# Mutating a minibinder against an AbiEi antitoxin domain protein

The target is the AbiEi antitoxin C-terminal domain-containing protein from the Patescibacteria group.

Target sequence: MFLQQLVKTGKTVFSSEDLGKIFEIDNKNYLKVVLSRLTKRGELIRLRKGIFIIREDYNRYELANKLKRPSYVSLERILFENDIIFQDYSNAITSVSNNSYKEQIAGFDYSYYKIKDEILTNPIGIEIKNNYAVATTERASCDLIYLMKNFYFDNIDHINKDLLKEISKIYNKRVIREVEKICSTQKNMEK

Starting binder sequence: MSKIARYWEKYIKKVKDEEVKEELRKVLEKFRNSKSSDSKFESWEELMEILQDSGYSEILIEQ

Co-folded model of the target and the binder:
Amino acid sequence: MFLQQLVKTGKTVFSSEDLGKIFEIDNKNYLKVVLSRLTKRGELIRLRKGIFIIREDYNRYELANKLKRPSYVSLERILFENDIIFQDYSNAITSVSNNSYKEQIAGFDYSYYKIKDEILTNPIGIEIKNNYAVATTERASCDLIYLMKNFYFDNIDHINKDLLKEISKIYNKRVIREVEKICSTQKNMEK
Amino acid sequence: MSKIARYWEKYIKKVKDEEVKEELRKVLEKFRNSKSSDSKFESWEELMEILQDSGYSEILIEQ
């Protein structure tokens, strides 16, 4: 039973490559026939070419990681989710990657912002949760500072100062200086 | 690149399963020796996949 195999993985989003591995189907033409049949029966839902879900309540971070590789979710989406910025990013999933890209799927905007390879491939401050990669608040803050000339954090109370400083070191001198400013303000506020 | 490899090595050392740890180190060596961006990213994706499949995702956020 193909659906039972998918449920057992705990994943909610599947690429065609994922499905070939799970179903143990090496022949690409045969795999296409199987995927077409499952989609016609409503056992799979195609979100776009090569990307499938089994339920409408799929994990959008899993989708973000599969739409463009390599990537991890970061920037304004993570900062909004963790109450660091108040501007609403409820329908936006922001990621960093090796090249810029944008795609809209089912009412959500998936955006990918290029950062240097050396930063992108450094694992500090990246969480691997079940089936997706996401920046910590501190990593997302440094990514944003790196990418934006002008940035504003509405709430810095929950940012881990020591981790923020440590992560900033993998970027450049400007990011380090901006992080030091943030840490000095946070220290002086004592709230 | 050796700075990035040192970060990876810190996290790999925390992996308890020796077979998983050895697999990660082989892929890290591919990463270290990569001459193109594409092969470096493939190695990065492989590192992330091994960690996800082994259940050691916490390692990437610990100091």

All structures and binding outcomes here are a computer model's predictions, not measurements.

## 1. What does p.Lys3Asp + p.Ile4Ser + p.Tyr11His + p.Phe31Gln do to the starting binder?

The variant is predicted to be neutral, so the starting design remains the baseline. In binder helix 1, Ile4 lay against target Glu118 and Asn122, whereas serine hydrogen-bonds to target Glu118 and Thr121. Binder positions 11 and 31 let go of target Pro123 and Thr121, respectively, so gains and losses may cancel.

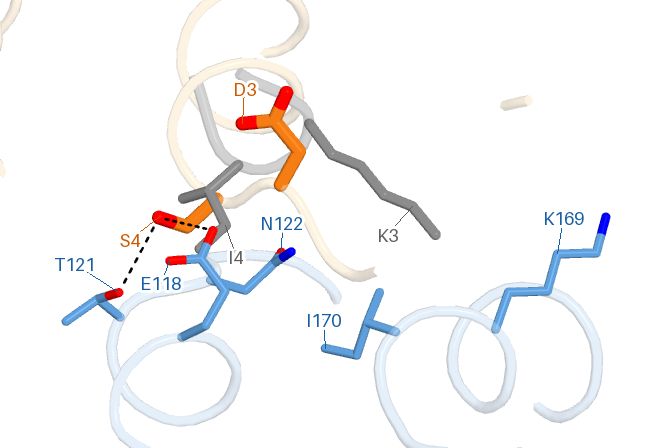
Mutations p.Lys3Asp + p.Ile4Ser near target Glu118, Thr121 and Asn122, with old side chains gray, new ones orange and target residues blue. Only one of the repeated predictions is pictured each time, with dashes for its possible hydrogen bonds; some don't hold up in repeat predictions, and the text doesn't count them.

## 2. How does p.Tyr7Ala + p.Ser57Gly fare?

It comes out far ahead in the prediction and becomes the baseline. Binder Tyr7 spanned target Asn122, Pro123, Ile124 and Ile170, while alanine meets only Pro123. Binder Ile4 now reaches target Thr121, suggesting that less bulk lets helix 1 settle better. Position 57, in binder helix 4, grazes target Ile128 before and after, but may share the credit.

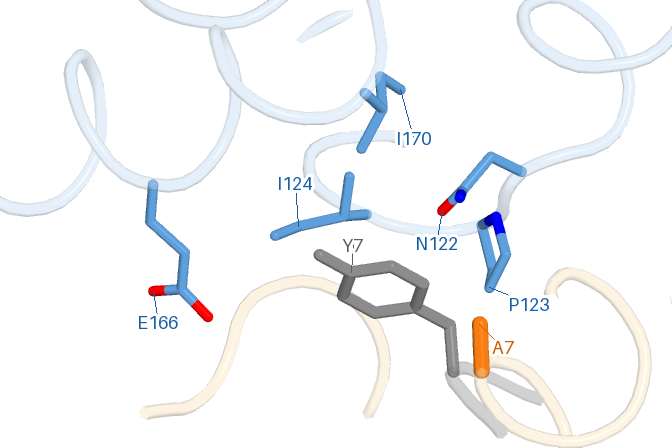
Mutation p.Tyr7Ala beside target Asn122, Pro123, Ile124 and Ile170.

## 3. What follows from p.Ile4Val + p.Phe41Gly?

This variant ranks better, and both mutations are carried forward. Binder Val4 keeps isoleucine's partners. In binder helix 3, Phe41 covered target Pro70, Asn98, Asp117, Leu120 and Thr121, while glycine only brushes Pro70. Removing the ring may let its neighbors approach: binder Trp44 gains target Ser71 and Tyr72, and binder Glu45 hydrogen-bonds to that serine's backbone.

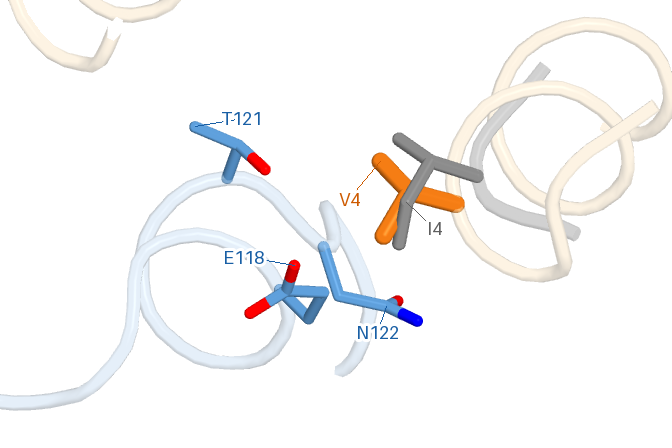
Mutation p.Ile4Val with target Glu118, Thr121 and Asn122.

## 4. What happens with p.Ala7Pro + p.Gly57Ala?

The calculation strongly disfavors the pair, and the baseline stands. Binder residue 7 moves from target Pro123 to Asn122, and binder Ala57 rests on target Ile128. The binder shifts, and its Val4 loses target Glu118, Thr121 and Asn122. Proline lacks the backbone hydrogen that helices use for bonding, so it may distort helix 1.

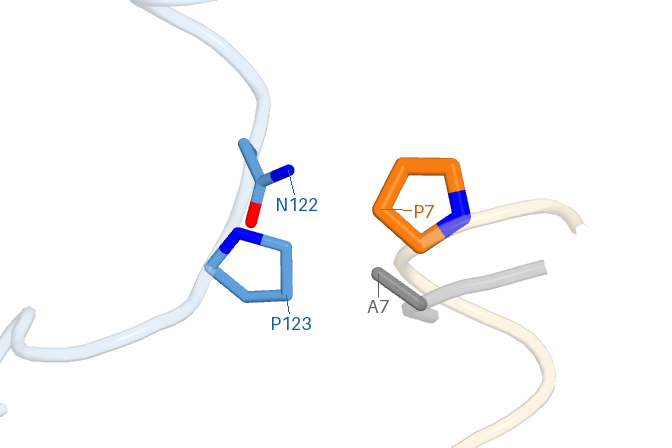
Mutation p.Ala7Pro next to target Asn122 and Pro123.

## 5. Where does p.Asp38Leu + p.Leu51Gly rank?

It ranks far worse and is dropped. In binder helix 3, Gly51 gives up leucine's contact with target Ile128, while residue 38 swaps a faint touch on target Asn98 for packing against Glu17. The binder slides, and helix 1 loses contacts along target Thr121 to Pro123. Losing hydrophobic support at binder position 51 is a plausible cause.

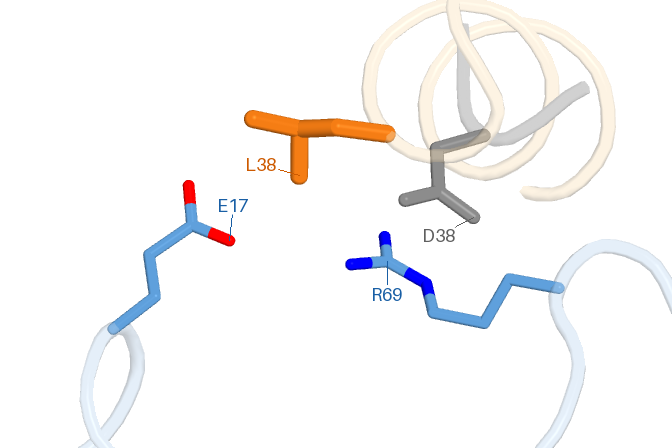
Mutation p.Asp38Leu near target Glu17 and Arg69, with the old binder laid onto the new pose.

## 6. Does p.Lys3Arg + p.Lys40Arg change the prediction?

The variant comes out about level with the baseline and is not kept. Binder Arg40 forms a salt bridge with target Asp117, which lysine only skimmed, and binder Arg3 just reaches target Lys169. Surface salt bridges often add little because water competes for both charges, which may apply here.

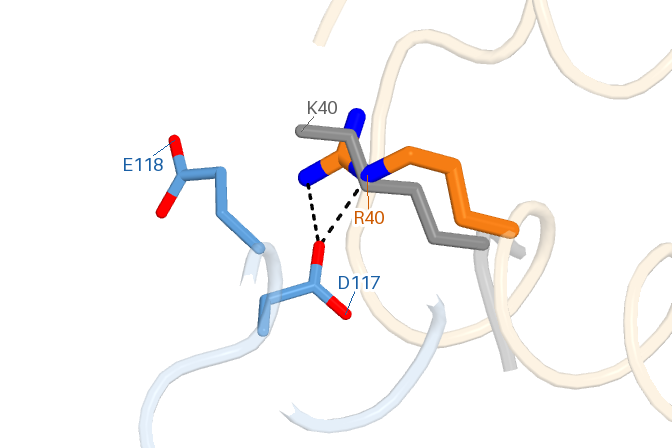
Mutation p.Lys40Arg alongside target Asp117 and Glu118.

## 7. What is the effect of p.Asp38Leu + p.Glu45Lys?

The pair is predicted to destabilize the complex greatly, so the baseline stays. Binder Asp38 lightly touched target Asn98, and binder Glu45 formed a salt bridge with target Arg69. Lysine would face that arginine with a like charge, making repulsion a reasonable guess. The model cannot place this binder reliably, so its new contacts are unknown.

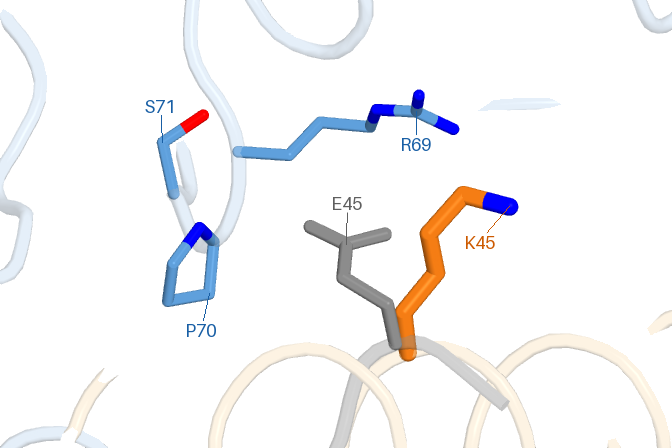
Mutation p.Glu45Lys with target Arg69, Pro70 and Ser71.

## 8. How does the calculation treat p.Tyr11Phe + p.Leu51Met?

The variant falls far behind and is discarded. Binder Phe11 keeps target Pro123 and adds Ile124, and binder Met51 still meets target Ile128. Yet the binder shifts: its Trp44 no longer packs against target Ser71 and Tyr72, and its Glu42 nears the like-charged target Glu17. Flexible methionine may position helix 3 less well than leucine, though the local contacts do not explain the drop.

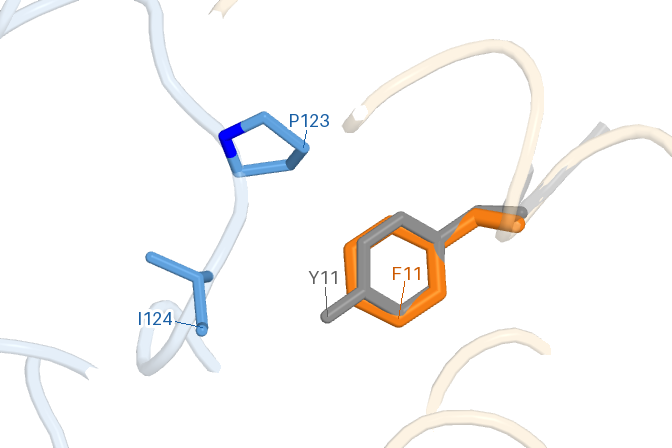
Mutation p.Tyr11Phe beside target Pro123 and Ile124.

## 9. What comes of p.Val4Leu + p.Ala7Leu + p.Trp8Met + p.Gln63Asp?

The set is predicted to be highly deleterious and is not adopted. Binder Trp8 lay on target Pro123 and hydrogen-bonded to the backbone of target Thr121; methionine does neither. The binder docks differently, with its Leu7 on target Asp117, Glu118 and Thr121, its Leu4 hardly engaged and its terminal Asp63 free. Both the lost tryptophan and added bulk in helix 1 could contribute.

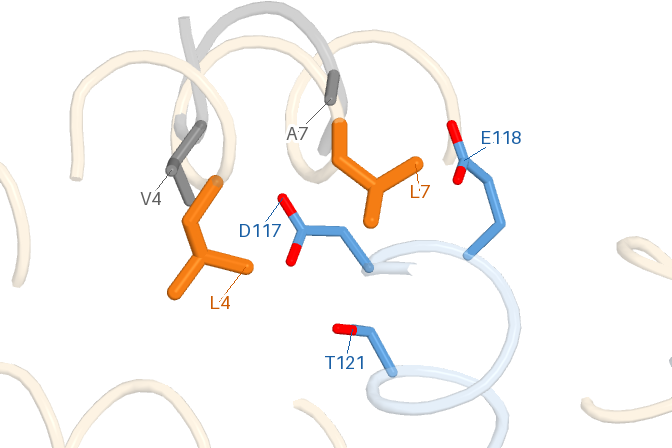
Mutations p.Val4Leu + p.Ala7Leu near target Asp117, Glu118 and Thr121, with the old binder overlaid on the new pose.

## 10. How does p.Phe31Arg + p.Lys40Arg + p.Glu49Arg + p.Leu51Phe compare?

It ranks far worse, leaving the baseline in place. Binder Arg31 hydrogen-bonds to target Thr121, and binder Arg40 pairs with target Asp117. However, binder residue 49 loses its salt bridge to target Lys21, and binder Phe51 only grazes target Ile128. The ring may fit poorly where leucine sat, although the other mutations could also matter.

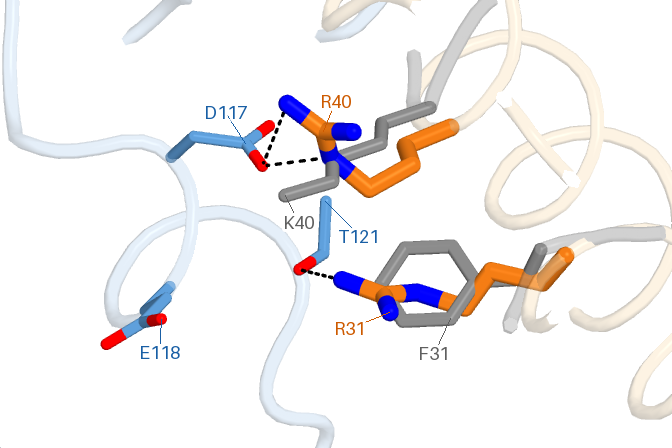
Mutations p.Phe31Arg + p.Lys40Arg with target Asp117, Glu118 and Thr121.

## 11. What about p.Ala7Ile + p.Phe31Leu + p.Glu45Asp + p.Glu49Tyr?

This combination is heavily disfavored by the calculation and set aside. Binder Ile7 loses alanine's contact with target Pro123, and binder Val4 leaves target Thr121, which binder Leu31 still touches. Binder Asp45 keeps the salt bridge to target Arg69 but sits near the negative target Glu17, while binder Tyr49 loses target Lys21. Crowding at binder position 7 and poorer charge matching are possible explanations.

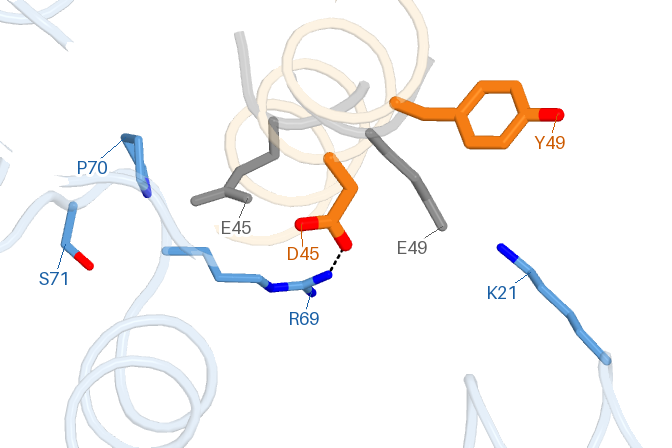
Mutations p.Glu45Asp + p.Glu49Tyr near target Lys21, Arg69, Pro70 and Ser71.

## 12. What does p.Lys40Arg + p.Glu45Gln + p.Gln52Ile + p.Ile61Asn do?

It is predicted to be beneficial, and all four mutations enter the baseline. Binder Ile52 meets target Ile128 and Asn131 as glutamine did, but its nonpolar surface may suit Ile128 better. Binder Gln45 stays against target Arg69 and Pro70 without the salt bridge, and binder Asn61 keeps target Glu127. Binder Arg40 pairs with target Asp117, and binder Asp38 gains a hydrogen bond to target Asn98. No single mutation can be credited.

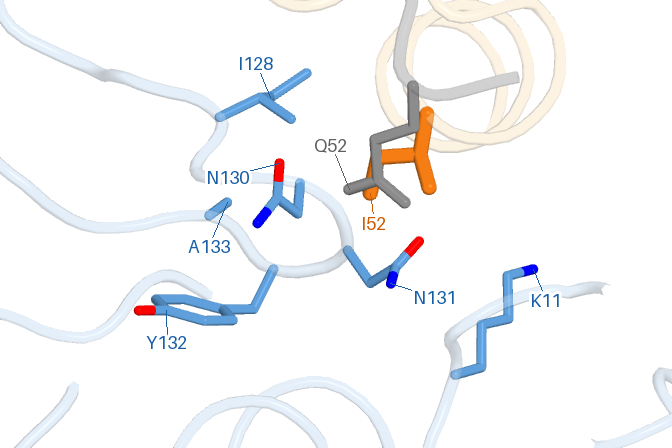
Mutation p.Gln52Ile among target Lys11, Ile128, Asn131 and Tyr132.

## 13. Does p.Glu22Ala + p.Leu47Ile matter?

The variant ranks about the same, so the baseline is unchanged. These positions, in binder helices 2 and 3, have no lasting target contact before or after, which probably explains the tolerance. A new hydrogen bond from binder Gln63 to the backbone of target Gly125 brings no evident gain.

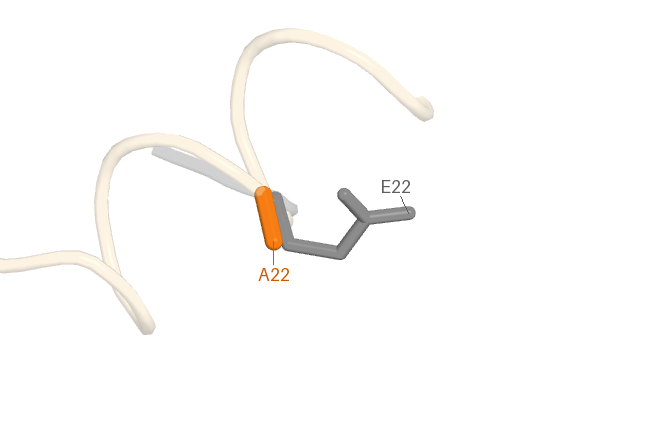
Mutation p.Glu22Ala, with no target residue close enough to draw.

## 14. How does p.Lys3Arg + p.Tyr56Glu turn out?

The calculation neither favors nor disfavors it, and it is not retained. Binder Arg3 makes only a glancing contact with target Lys169. Residue 56, in binder helix 4, stays off the target as either tyrosine or glutamate, so the interface has little reason to respond.

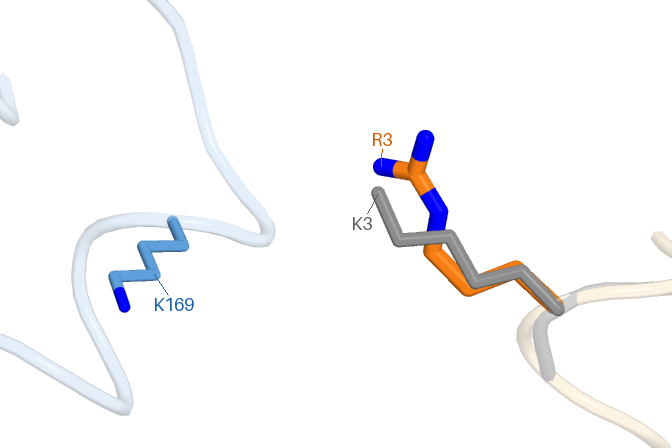
Mutation p.Lys3Arg near target Lys169.

## 15. What results from p.Ser39Glu + p.Trp44Phe?

The predicted effect is neutral, and the baseline holds. Binder Phe44 keeps target Pro70 and Thr121 while trading Ser71 and Tyr72 for Ile126, so a smaller aromatic ring appears adequate here. Binder residue 39 has no steady partner in either form.

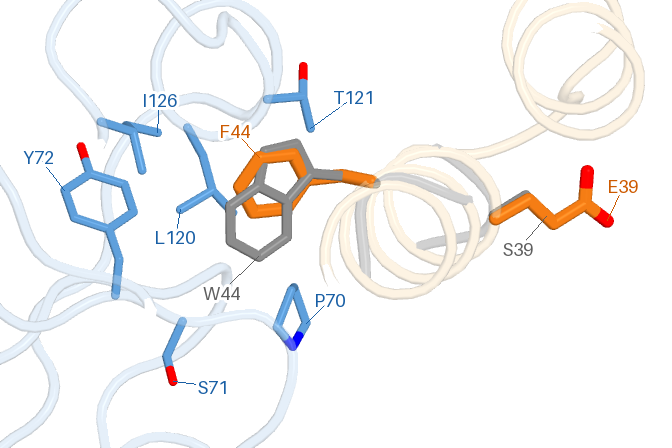
Mutations p.Ser39Glu + p.Trp44Phe with target Pro70, Ser71, Tyr72, Thr121 and Ile126.

## 16. Where does p.Tyr11Val + p.Asp38Tyr land?

It comes out roughly even in the prediction and is not carried forward. Binder Val11 still rests on target Pro123, suggesting that this contact needs no ring. Binder Tyr38 gives up aspartate's hydrogen bond to target Asn98, apparently at little cost.

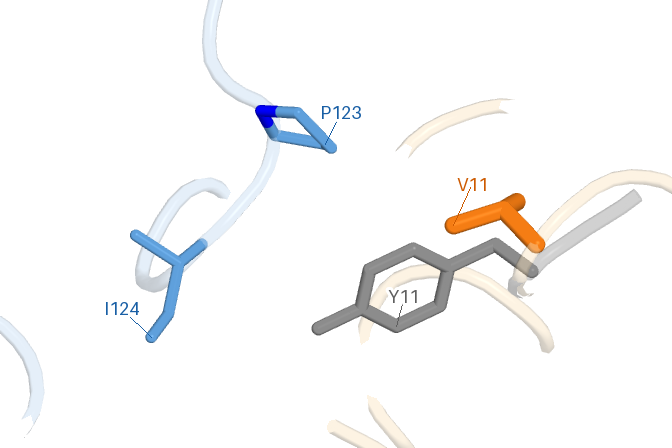
Mutation p.Tyr11Val beside target Pro123 and Ile124.

## 17. What is predicted for p.Phe31Trp + p.Gln45Phe + p.Asp53Tyr + p.Leu60Gly?

The variant ranks far worse and is rejected. The binder adopts another pose, its residue 45 moving from target Arg69 and Pro70 to Tyr132 and Ala133. Binder Trp31 loses target Thr121, binder Tyr53 loses a salt bridge to target Lys11, and binder Gly60 leaves target Ile128. The larger rings may not fit the earlier arrangement, but the causes cannot be separated.

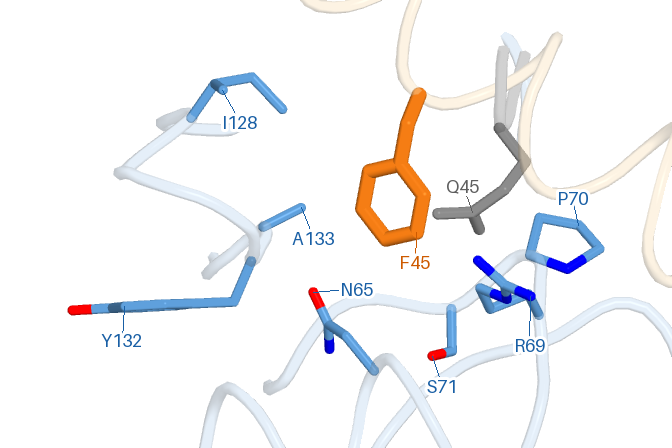
Mutation p.Gln45Phe with target Arg69, Pro70, Tyr132 and Ala133.

## What does this target want from a binder?

The best design is variant 12, which ranks far better than the start. It carries p.Ile4Val + p.Tyr7Ala + p.Lys40Arg + p.Phe41Gly + p.Glu45Gln + p.Gln52Ile + p.Ser57Gly + p.Ile61Asn.

Final binder sequence: MSKVARAWEKYIKKVKDEEVKEELRKVLEKFRNSKSSDSRGESWQELMEILIDSGYGEILNEQ

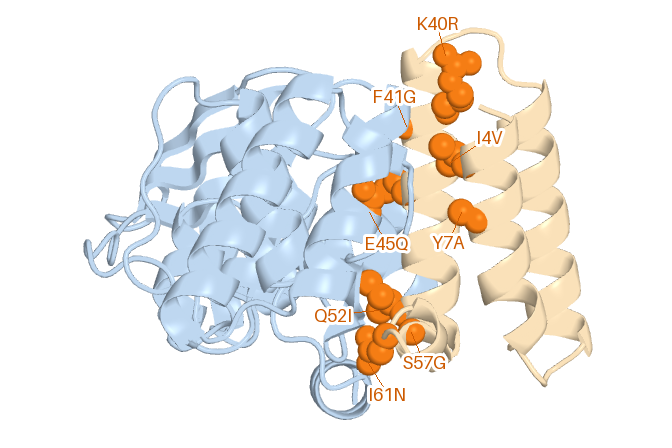
The whole final complex, with the target pale blue, the binder pale orange and side chains that differ from the start as orange spheres.

The predictions favor a close fit between binder helix 1 and the target stretch from Glu118 to Pro123. On the binder, that means a modest side chain such as valine at 4, alanine at 7, and tryptophan at 8 to both pack and hydrogen-bond. Binder position 11 accepts tyrosine or valine against target Pro123.

In binder helix 3, they favor glycine at 41 and an aromatic ring at 44 against target Pro70 and Thr121, with glutamine or glutamate at 45 beside target Arg69. Binder Met48, Leu51 and Ile52, joined by Leu60 from helix 4, form a hydrophobic cluster around target Ile128. Binder Arg40, Glu49 and Asp53 make salt bridges to target Asp117, Arg69 and Lys11, respectively, though adding the first brought no gain in variant 6.

The calculation disfavors variants with proline, leucine or isoleucine at binder position 7, methionine at 8, lysine, aspartate or phenylalanine at 45, or any tested replacement of binder Leu51. Because mutations always came in groups, these preferences are inferences. Overall, the predictions favor side chains sized to let both helices sit against the target together, even when that means giving up a large residue's contacts.